# Mutating a minibinder against a Roadblock/LAMTOR2 domain protein

The target is a Roadblock/LAMTOR2 domain-containing protein from a Candidatus Lokiarchaeota archaeon. Its site combines a largely hydrophobic helical face with neighboring strands and loops, where the second helix of a 76-residue minibinder rests. All structures and binding effects here come from computer prediction, not from experiments.

Target sequence: MVFKSIERIKQAIPDILHIAMFYNNGTIFETTFSQDLNIPKLGENFAEILKRFRKVYNLLNFDYNKYEKVIFETEDISIFIIKLGEESNIALFFKKEEPQDINLKPIRKYLDRIQELIDMDKEEL

Starting binder: SSFEIIYDILVKIYEEYFDKMNLKQAEILSILMEILLIILAILYGDSDDEDVKETSNIIKDIIFKLEKKIKKLKKQ

Predicted structure:
């Protein structure tokens, strides 16, 4: 179910290089990255970067519950980290130089569907 | 690249304001430098590229010095 939504997201935005879905603790539960990569280390790095976002929000007296997404932009690759729910996140890696050109509207319904499926699985666990 | 631009800005802020910054400023700058280090790890992993390793070591040194300053400021 979730991996089909990943394929639909990739079809909707062909510039996507990779997708990683992870919990706040860094557990990656779906990804397009090759198994040859150190997936546990990648997940650890995502958990660490979310921890730093929370720290910055706290230092500035912002409400972390209102955090929605962060965008890292390099010359060749942009990384979108999007909060899907209370514990779930999706990272999108784009082969684009200017993230303003990236339109997330085509995948909004798939992101919503992924969160619904995650919520249903958590209730069964 | 946008990473290099942000890196250069943060290093300049560190160099210009290290002696002047208060506790909150030092903590924020340290966290921002940590974020850059994590982004390098996400993009390049355990790369043996010498430029990546040098940049990582510079960032680590700045973080180390900021954390020592943070400890000193907390004692005041």
């Amino acid at each position: 179910m979730v991996f089909k939504s990943i394929e639909r997201i990739k079809q909707a935005i062909p510039d996507i290089l990779h997708i990683a879905m992870f919990y706040n603790n860094g557990t990656i539960f779906e990804t397009t990255f090759s198994q040859d990569l150190n997936i546990p280390k990648l997940g650890e790095n995502f958990a660490e970067i979310l921890k730093r976002f929370r720290k910055v929000y706290n230092l500035l007296n912002f409400d972390y519950n209102k955090y929605e997404k962060v965008i890292f932009e390099t010359e060749d690759i942009s990384i979108f980290i999007i909060k899907l729910g209370e514990e779930s996140n999706i990272a999108l890696f784009f082969k684009k130089e200017e993230p303003q050109d990236i339109n997330l509207k085509p995948i909004r319904k798939y992101l919503d569907r992924i969160q619904e499926l995650i919520d249903m699985d958590k209730e069964e666990l | 690249s946008s990473f290099e631009i942000i890196y250069d800005i943060l290093v300049k802020i560190y160099e210009e304001y290290f002696d002047k910054m208060n506790l909150k400023q030092a903590e924020i700058l340290s966290i921002l430098m940590e974020i850059l280090l994590i982004i390098l790890a996400i993009l390049y992993g355990d790369s043996d590229d010498e430029d990546v390793k040098e940049t990582s070591n510079i960032i680590k040194d700045i973080i180390f010095k900021l954390e020592k300053k943070i400890k000193k400021l907390k004692k005041q």

Mutations always refer to the binder. Each variant is made from, and compared with, the running best, initially the starting binder.

## p.Ser1Asp/p.Ile31Pro

Binder Ser1 touches target Glu75, while Ile31, in the second helix, lies against target Arg52, Lys55 and Val56. What do aspartate and proline do here?

Prediction: The variant comes out far behind, with no reliable pose. Proline may disrupt the helix, and aspartate may repel target Glu75.

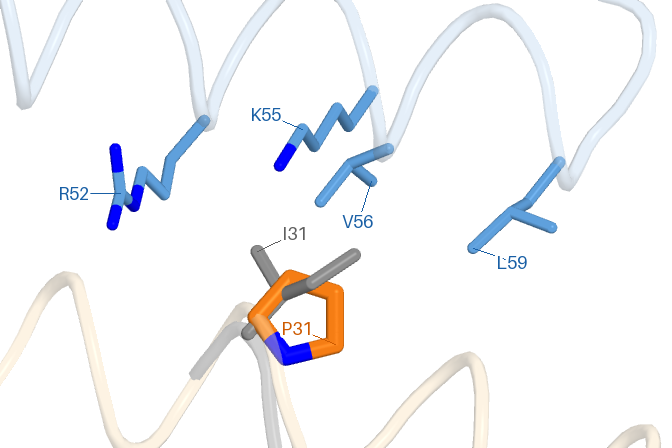
p.Ile31Pro overlaid on the earlier pose near target Arg52, Lys55, Val56 and Leu59, with old side chains gray, new ones orange and target residues blue. The close-ups each come from a single predicted structure, whose polar contacts are dashed; the description keeps to bonds found in a majority of the models.

## p.Ile6Thr/p.Ile31Tyr

Binder Ile6 is a loop residue without a lasting target contact, and Ile31 meets target Arg52, Lys55 and Val56. How do threonine and tyrosine compare?

Prediction: This pair is predicted to bind far better and becomes the running best. Tyr31 keeps those neighbors and adds target Leu59, while Thr6 stays uninvolved. The ring plausibly covers more of the target helix, though its effect is not isolated.

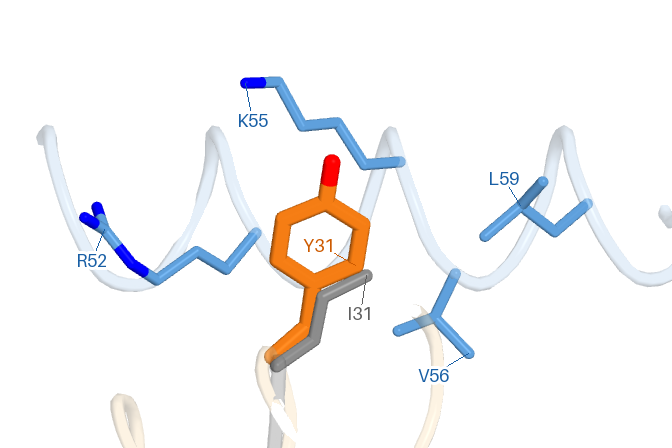
p.Ile31Tyr beside target Arg52, Lys55, Val56 and Leu59.

## p.Lys24Arg/p.Glu27Leu/p.Glu34Pro/p.Leu43Phe

Along the binder helix, Lys24 hydrogen-bonds to target Leu59's backbone, and Glu27 grazes that leucine. Glu34 forms a salt bridge with target Arg52, and Leu43 contacts target Thr74, Ile77 and Ile79. What follows from replacing them together?

Prediction: The variant falls far behind and cannot be placed confidently. A mid-helix proline is the obvious suspect, but phenylalanine could also crowd the site.

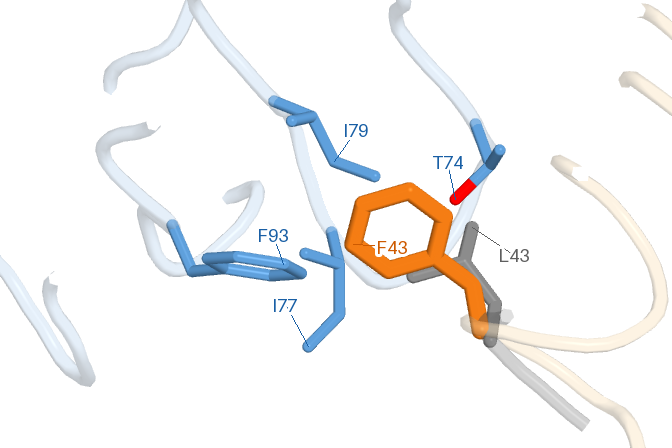
p.Leu43Phe overlaid on the earlier pose near target Thr74, Ile77, Ile79 and Phe93.

## p.Ile5Asp

Ile5, in the binder's short strand, has no persistent target contact. How does a negative charge fare?

Prediction: The result is about level, and the running best stays. Asp5 also makes no lasting contact, which probably explains the indifference in this pose.

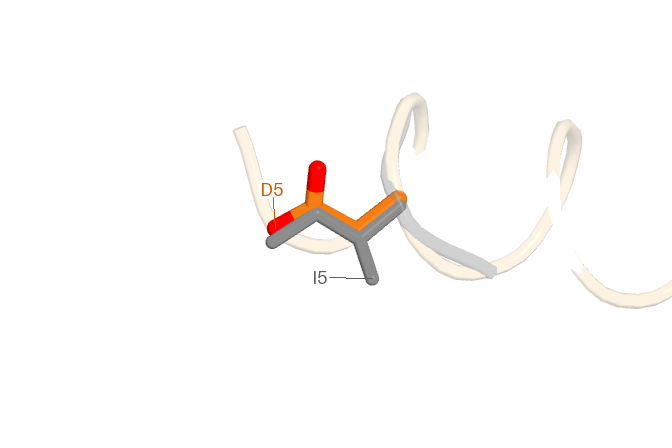
p.Ile5Asp, with no target residue near enough to draw.

## p.Tyr31Asn/p.Glu34Lys/p.Ile42Val/p.Leu43Ala

Binder Tyr31 spans target Arg52, Lys55, Val56 and Leu59, and Glu34 pairs with that arginine. Ile42 sits against target Leu42, Asn45, Phe46 and Phe93, and Leu43 against target Thr74, Ile77 and Ile79. What do smaller side chains and a reversed charge bring?

Prediction: Modelled binding is roughly unchanged, so nothing is adopted. Asn31 hydrogen-bonds to target Arg52, Lys34 brings a like charge near it, Val42 adds target Ile79, and Ala43 only brushes its neighbors. New contacts elsewhere, including binder Leu32 on target Val56, may offset the losses.

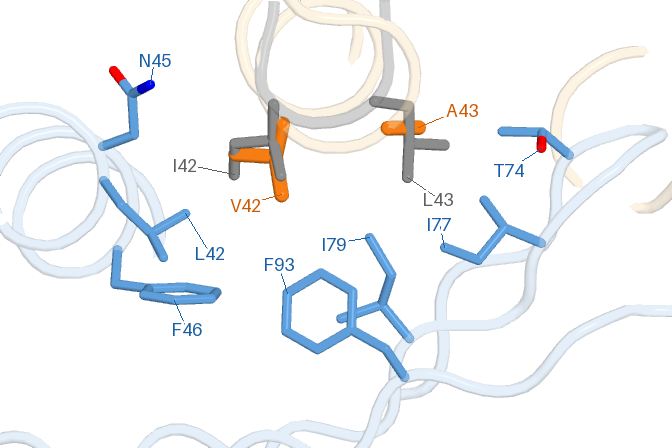
p.Ile42Val/p.Leu43Ala among target Leu42, Asn45, Phe46, Thr74, Ile77, Ile79 and Phe93.

## p.Ile28Arg/p.Tyr44Glu

Binder Ile28 rests on target Leu59 and Leu60, and Tyr44 hydrogen-bonds to target Asp76. What happens when both become charged?

Prediction: Far worse binding is predicted, with no dependable pose. Arginine would put charge against leucines, and glutamate would face an aspartate; either could be responsible.

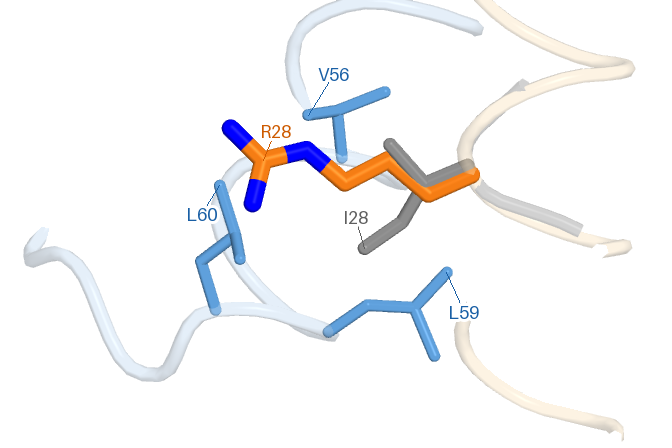
p.Ile28Arg overlaid on the earlier pose near target Val56, Leu59 and Leu60.

## p.Ile28Leu/p.Ile39Leu

Binder Ile28 contacts target Leu59 and Leu60, while Ile39 contacts target Ile49 and Phe72. How does leucine serve at both helix positions?

Prediction: It comes out far behind, without a credible pose. Leucine has isoleucine's size but branches farther from the backbone, so shape may matter at one or both positions.

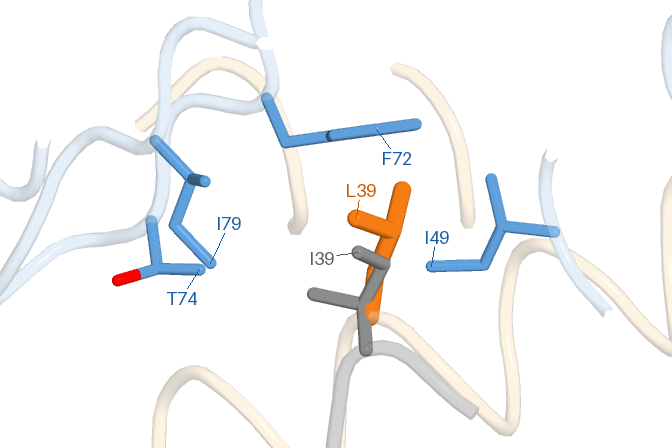
p.Ile39Leu overlaid on the earlier pose near target Ile49, Phe72, Thr74 and Ile79.

## p.Ile38Lys/p.Ile39Trp

Binder Ile38 lies against target Asn45, Glu48 and Ile49, and Ile39 against target Ile49 and Phe72. What do lysine and tryptophan make of this patch?

Prediction: The pair lands far behind, and its placement is uncertain. Tryptophan may be too bulky, and lysine may cover target Ile49 poorly despite the nearby glutamate.

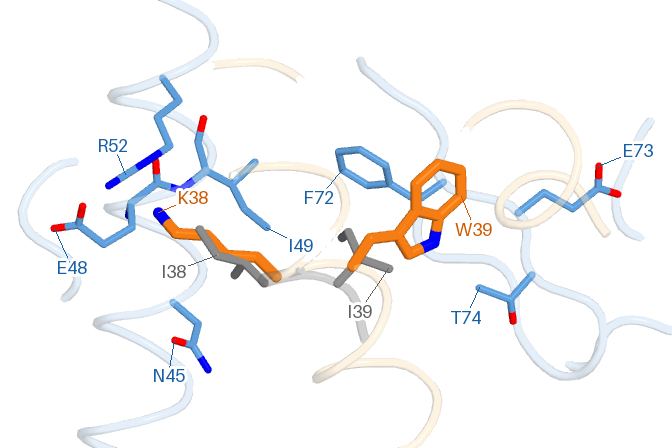
p.Ile38Lys/p.Ile39Trp overlaid on the earlier pose near target Asn45, Glu48, Ile49, Arg52 and Phe72.

## p.Glu4Lys/p.Ile39Val

Glu4, in the binder strand, sits near the like charge of target Glu75. Binder Ile39 touches target Ile49 and Phe72. How do lysine and valine perform?

Prediction: The variant comes out ahead and is the new running best. Lys4 has no steady partner, and Val39 retains only target Phe72. Relieved repulsion, an easier fit or both could account for the gain.

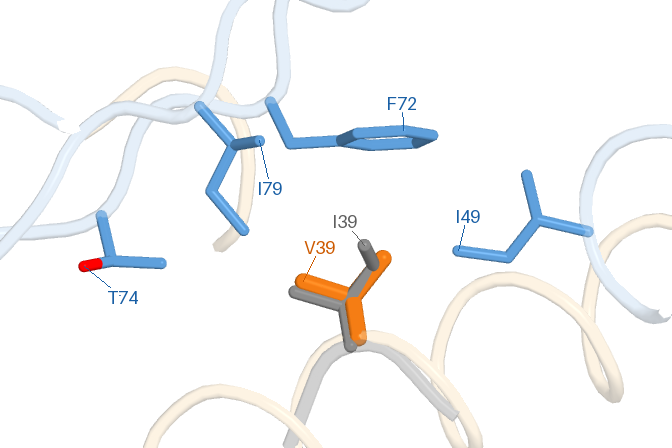
p.Ile39Val beside target Ile49, Phe72, Thr74 and Ile79.

## p.Lys24Arg/p.Leu43Val/p.Asp51Lys/p.Lys74Glu

Binder Lys24 hydrogen-bonds to target Leu59's backbone, and Leu43 meets target Thr74, Ile77 and Ile79. Asp51 and Lys74, in the binder's third helix, lack lasting contacts. What is the combined effect?

Prediction: Better binding is predicted, and all four mutations carry forward. Arg24 keeps the hydrogen bond, Val43 rests on target Ile77, Lys51 skims target Glu75, and Glu74 stays uninvolved. The pose shifts, with binder Ser1 now bonding to target Tyr57, Lys66 and Glu68. This rearrangement may matter more than any single side chain.

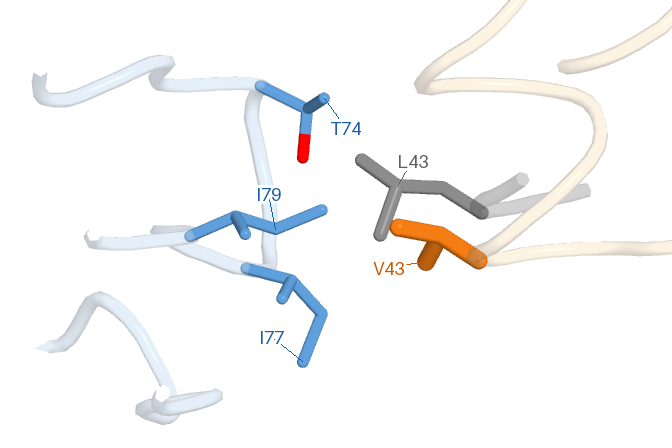
p.Leu43Val beside target Thr74, Ile77 and Ile79.

## p.Arg24Phe/p.Tyr31Trp/p.Leu32Ile/p.Lys51Asn

Binder Arg24 bonds to target Leu59, Tyr31 covers target Arg52, Lys55, Val56 and Leu59, and Leu32 touches target Val56. Lys51 just reaches target Glu75. Where does this combination land?

Prediction: It lands far behind, with no trustworthy pose. Tryptophan or isoleucine might fit poorly around target Val56, but the causes cannot be separated.

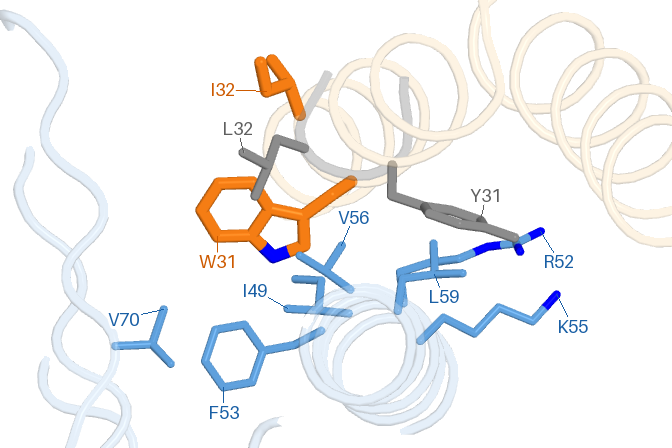
p.Tyr31Trp/p.Leu32Ile near target Ile49, Arg52, Phe53, Lys55, Val56, Leu59 and Val70.

## p.Leu40Tyr

Leu40, in the binder helix, leans on Thr74 in a target loop. What does tyrosine do there?

Prediction: It is predicted to bind better and joins the running best. Tyr40 keeps that contact and both touches and hydrogen-bonds to target Glu75. Binder Val43 and Tyr44 also engage target Thr74, although some backbone bonds near the binder's N-terminus disappear. A ring with a hydroxyl seems suited to this polar loop.

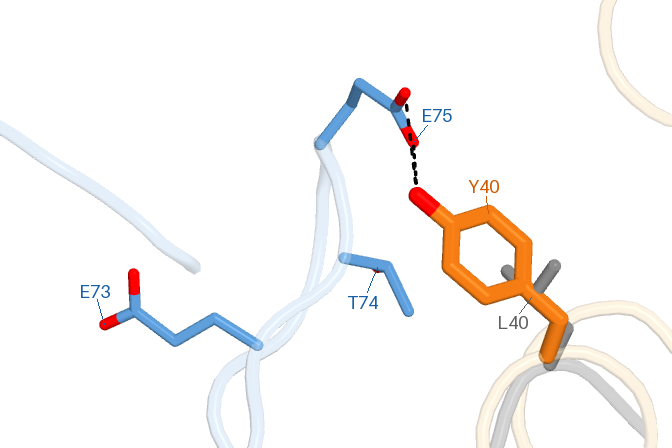
p.Leu40Tyr beside target Glu73, Thr74 and Glu75.

## p.Lys4Arg/p.Ile35Leu

Binder Lys4 now touches target Ile71 and forms a salt bridge with target Glu73. Ile35 nestles among target Ile49, Arg52, Phe53 and Phe72. How do these chemically similar replacements fare?

Prediction: The variant is predicted to bind far worse. Yet Arg4 keeps its salt bridge and adds another with target Asp101, while Leu35 keeps the same neighbors. The contacts do not explain the drop.

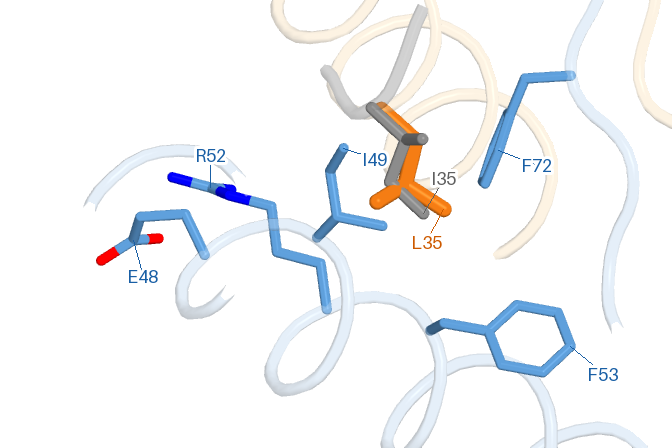
p.Ile35Leu among target Glu48, Ile49, Arg52, Phe53 and Phe72.

## p.Arg24Lys

Binder Arg24 lies against target Leu59 and hydrogen-bonds to its backbone. What does returning to lysine change?

Prediction: The two come out about even, and Arg24 stays. Lys24 keeps the packing without the hydrogen bond, suggesting that this bond contributes little.

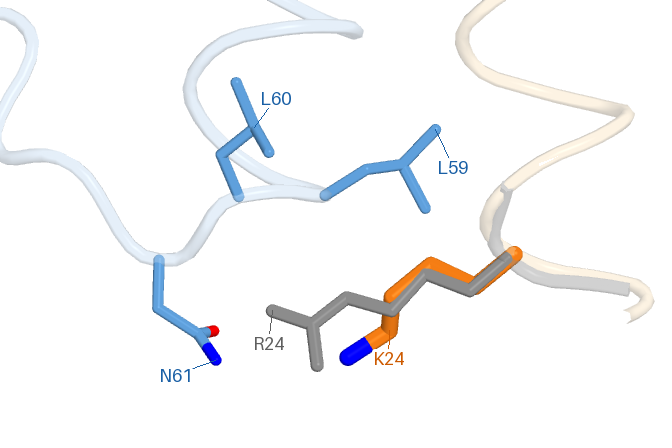
p.Arg24Lys beside target Leu59, Leu60 and Asn61.

## p.Ile35Tyr

Binder Ile35 is surrounded by target Ile49, Arg52, Phe53 and Phe72. How does an aromatic ring compare?

Prediction: Tyrosine comes out far behind, leaving no convincing pose. This single mutation suggests a snug hydrophobic pocket with little room for a ring and its hydroxyl.

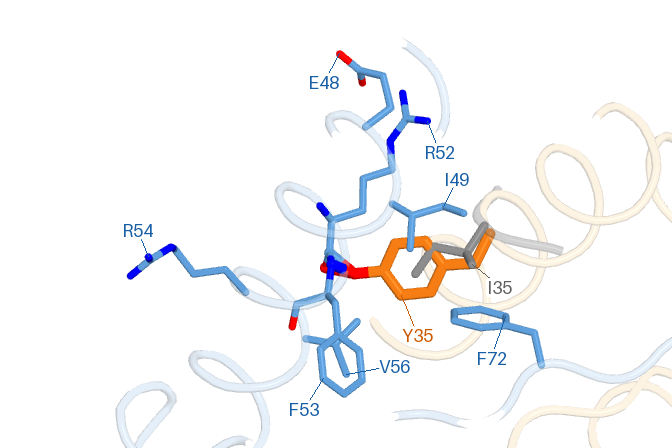
p.Ile35Tyr near target Glu48, Ile49, Arg52, Phe53, Arg54, Val56 and Phe72.

## p.Thr6Tyr/p.Val43Ser

Binder Thr6 now touches target Glu73, and Val43 touches target Thr74 and Ile77. What results from tyrosine and serine?

Prediction: Much worse binding is predicted. Tyr6 has no lasting contact, Ser43 loses target Ile77, and binder Phe3 leaves target Tyr57 and Phe62. A displaced binder strand, lost hydrophobic packing or both may be responsible.

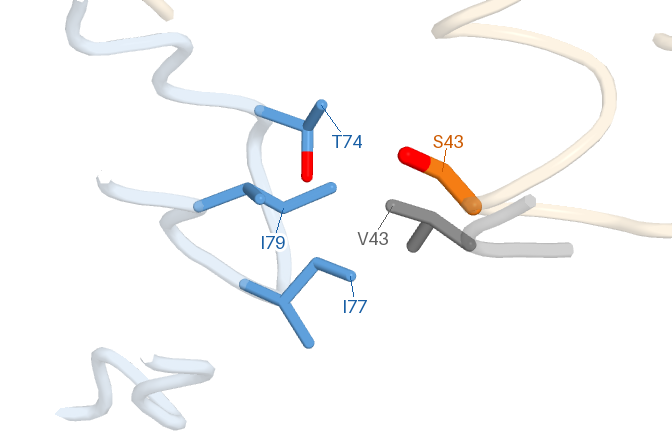
p.Val43Ser beside target Thr74, Ile77 and Ile79.

## p.Tyr31Phe/p.Val39Ile/p.Tyr40Leu/p.Val43Leu

Binder Tyr31 covers target Arg52, Lys55, Val56 and Leu59, and Val39 meets target Phe72. Tyr40 bonds to target Glu75, and Val43 touches target Thr74 and Ile77. What comes of phenylalanine plus three reversions?

Prediction: The variant falls far behind, with no secure placement. It undoes the helpful Tyr40, removes Tyr31's hydroxyl and enlarges both valines, so several costs may combine.

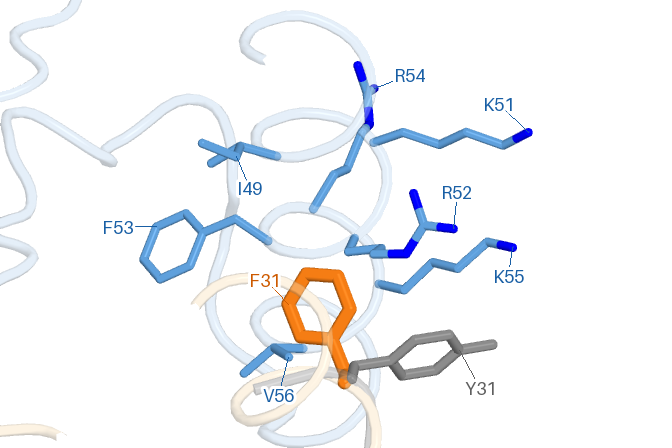
p.Tyr31Phe overlaid on the earlier pose near target Ile49, Arg52, Phe53, Lys55 and Val56.

## p.Ile5Lys

Binder Ile5 now rests on target Phe72 and makes backbone hydrogen bonds with target Ile71 and Glu73. How does lysine behave in this strand?

Prediction: It comes out behind and is not kept. Lys5 has no lasting contact, and binder Phe3 loses target Tyr57 and Phe62. Isoleucine probably helps hold the paired strands together, a role it lacked when aspartate was tolerated here.

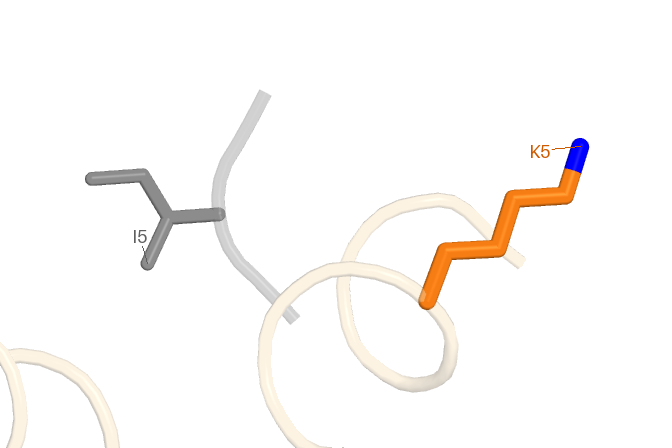
p.Ile5Lys with the old binder overlaid on the new pose and no target residue near enough to draw.

## The overall best design

The best design is the p.Leu40Tyr variant, which also carries p.Glu4Lys/p.Ile6Thr/p.Lys24Arg/p.Ile31Tyr/p.Ile39Val/p.Leu43Val/p.Asp51Lys/p.Lys74Glu. It is predicted to bind far better than the starting binder, with a confidently modelled interface.

Final binder: SSFKITYDILVKIYEEYFDKMNLRQAEILSYLMEILLIVYAIVYGDSDDEKVKETSNIIKDIIFKLEKKIKKLEKQ

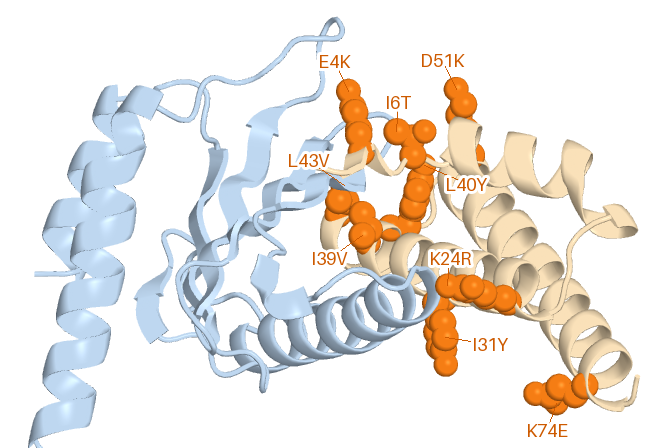
The final complex, with the target pale blue, the binder pale orange and side chains that differ from the start as orange spheres.

## What this target wants from a binder

The predictions favor a helix with compact hydrophobic side chains. Binder Ile35 fills the pocket by target Phe53 and Phe72, with Ile28, Leu32, Ile38, Val39, Ile42 and Val43 extending the packing. Tyrosines suit the edges: binder Tyr31 across the target helix, and Tyr40 and Tyr44 at the polar loop. Position 24 accepts lysine or arginine.

They also favor a short binder strand paired with target Ile71 through Glu73, with hydrophobic Phe3 and Ile5, and Lys4 facing the glutamate.

The best-supported things to avoid are tyrosine at binder position 35 and lysine at position 5 once the strands pair. Helix prolines, charge at 28 or 38, bulk at 39 and isoleucine-to-leucine swaps also look unfavorable in the predictions, but were tried only alongside other mutations.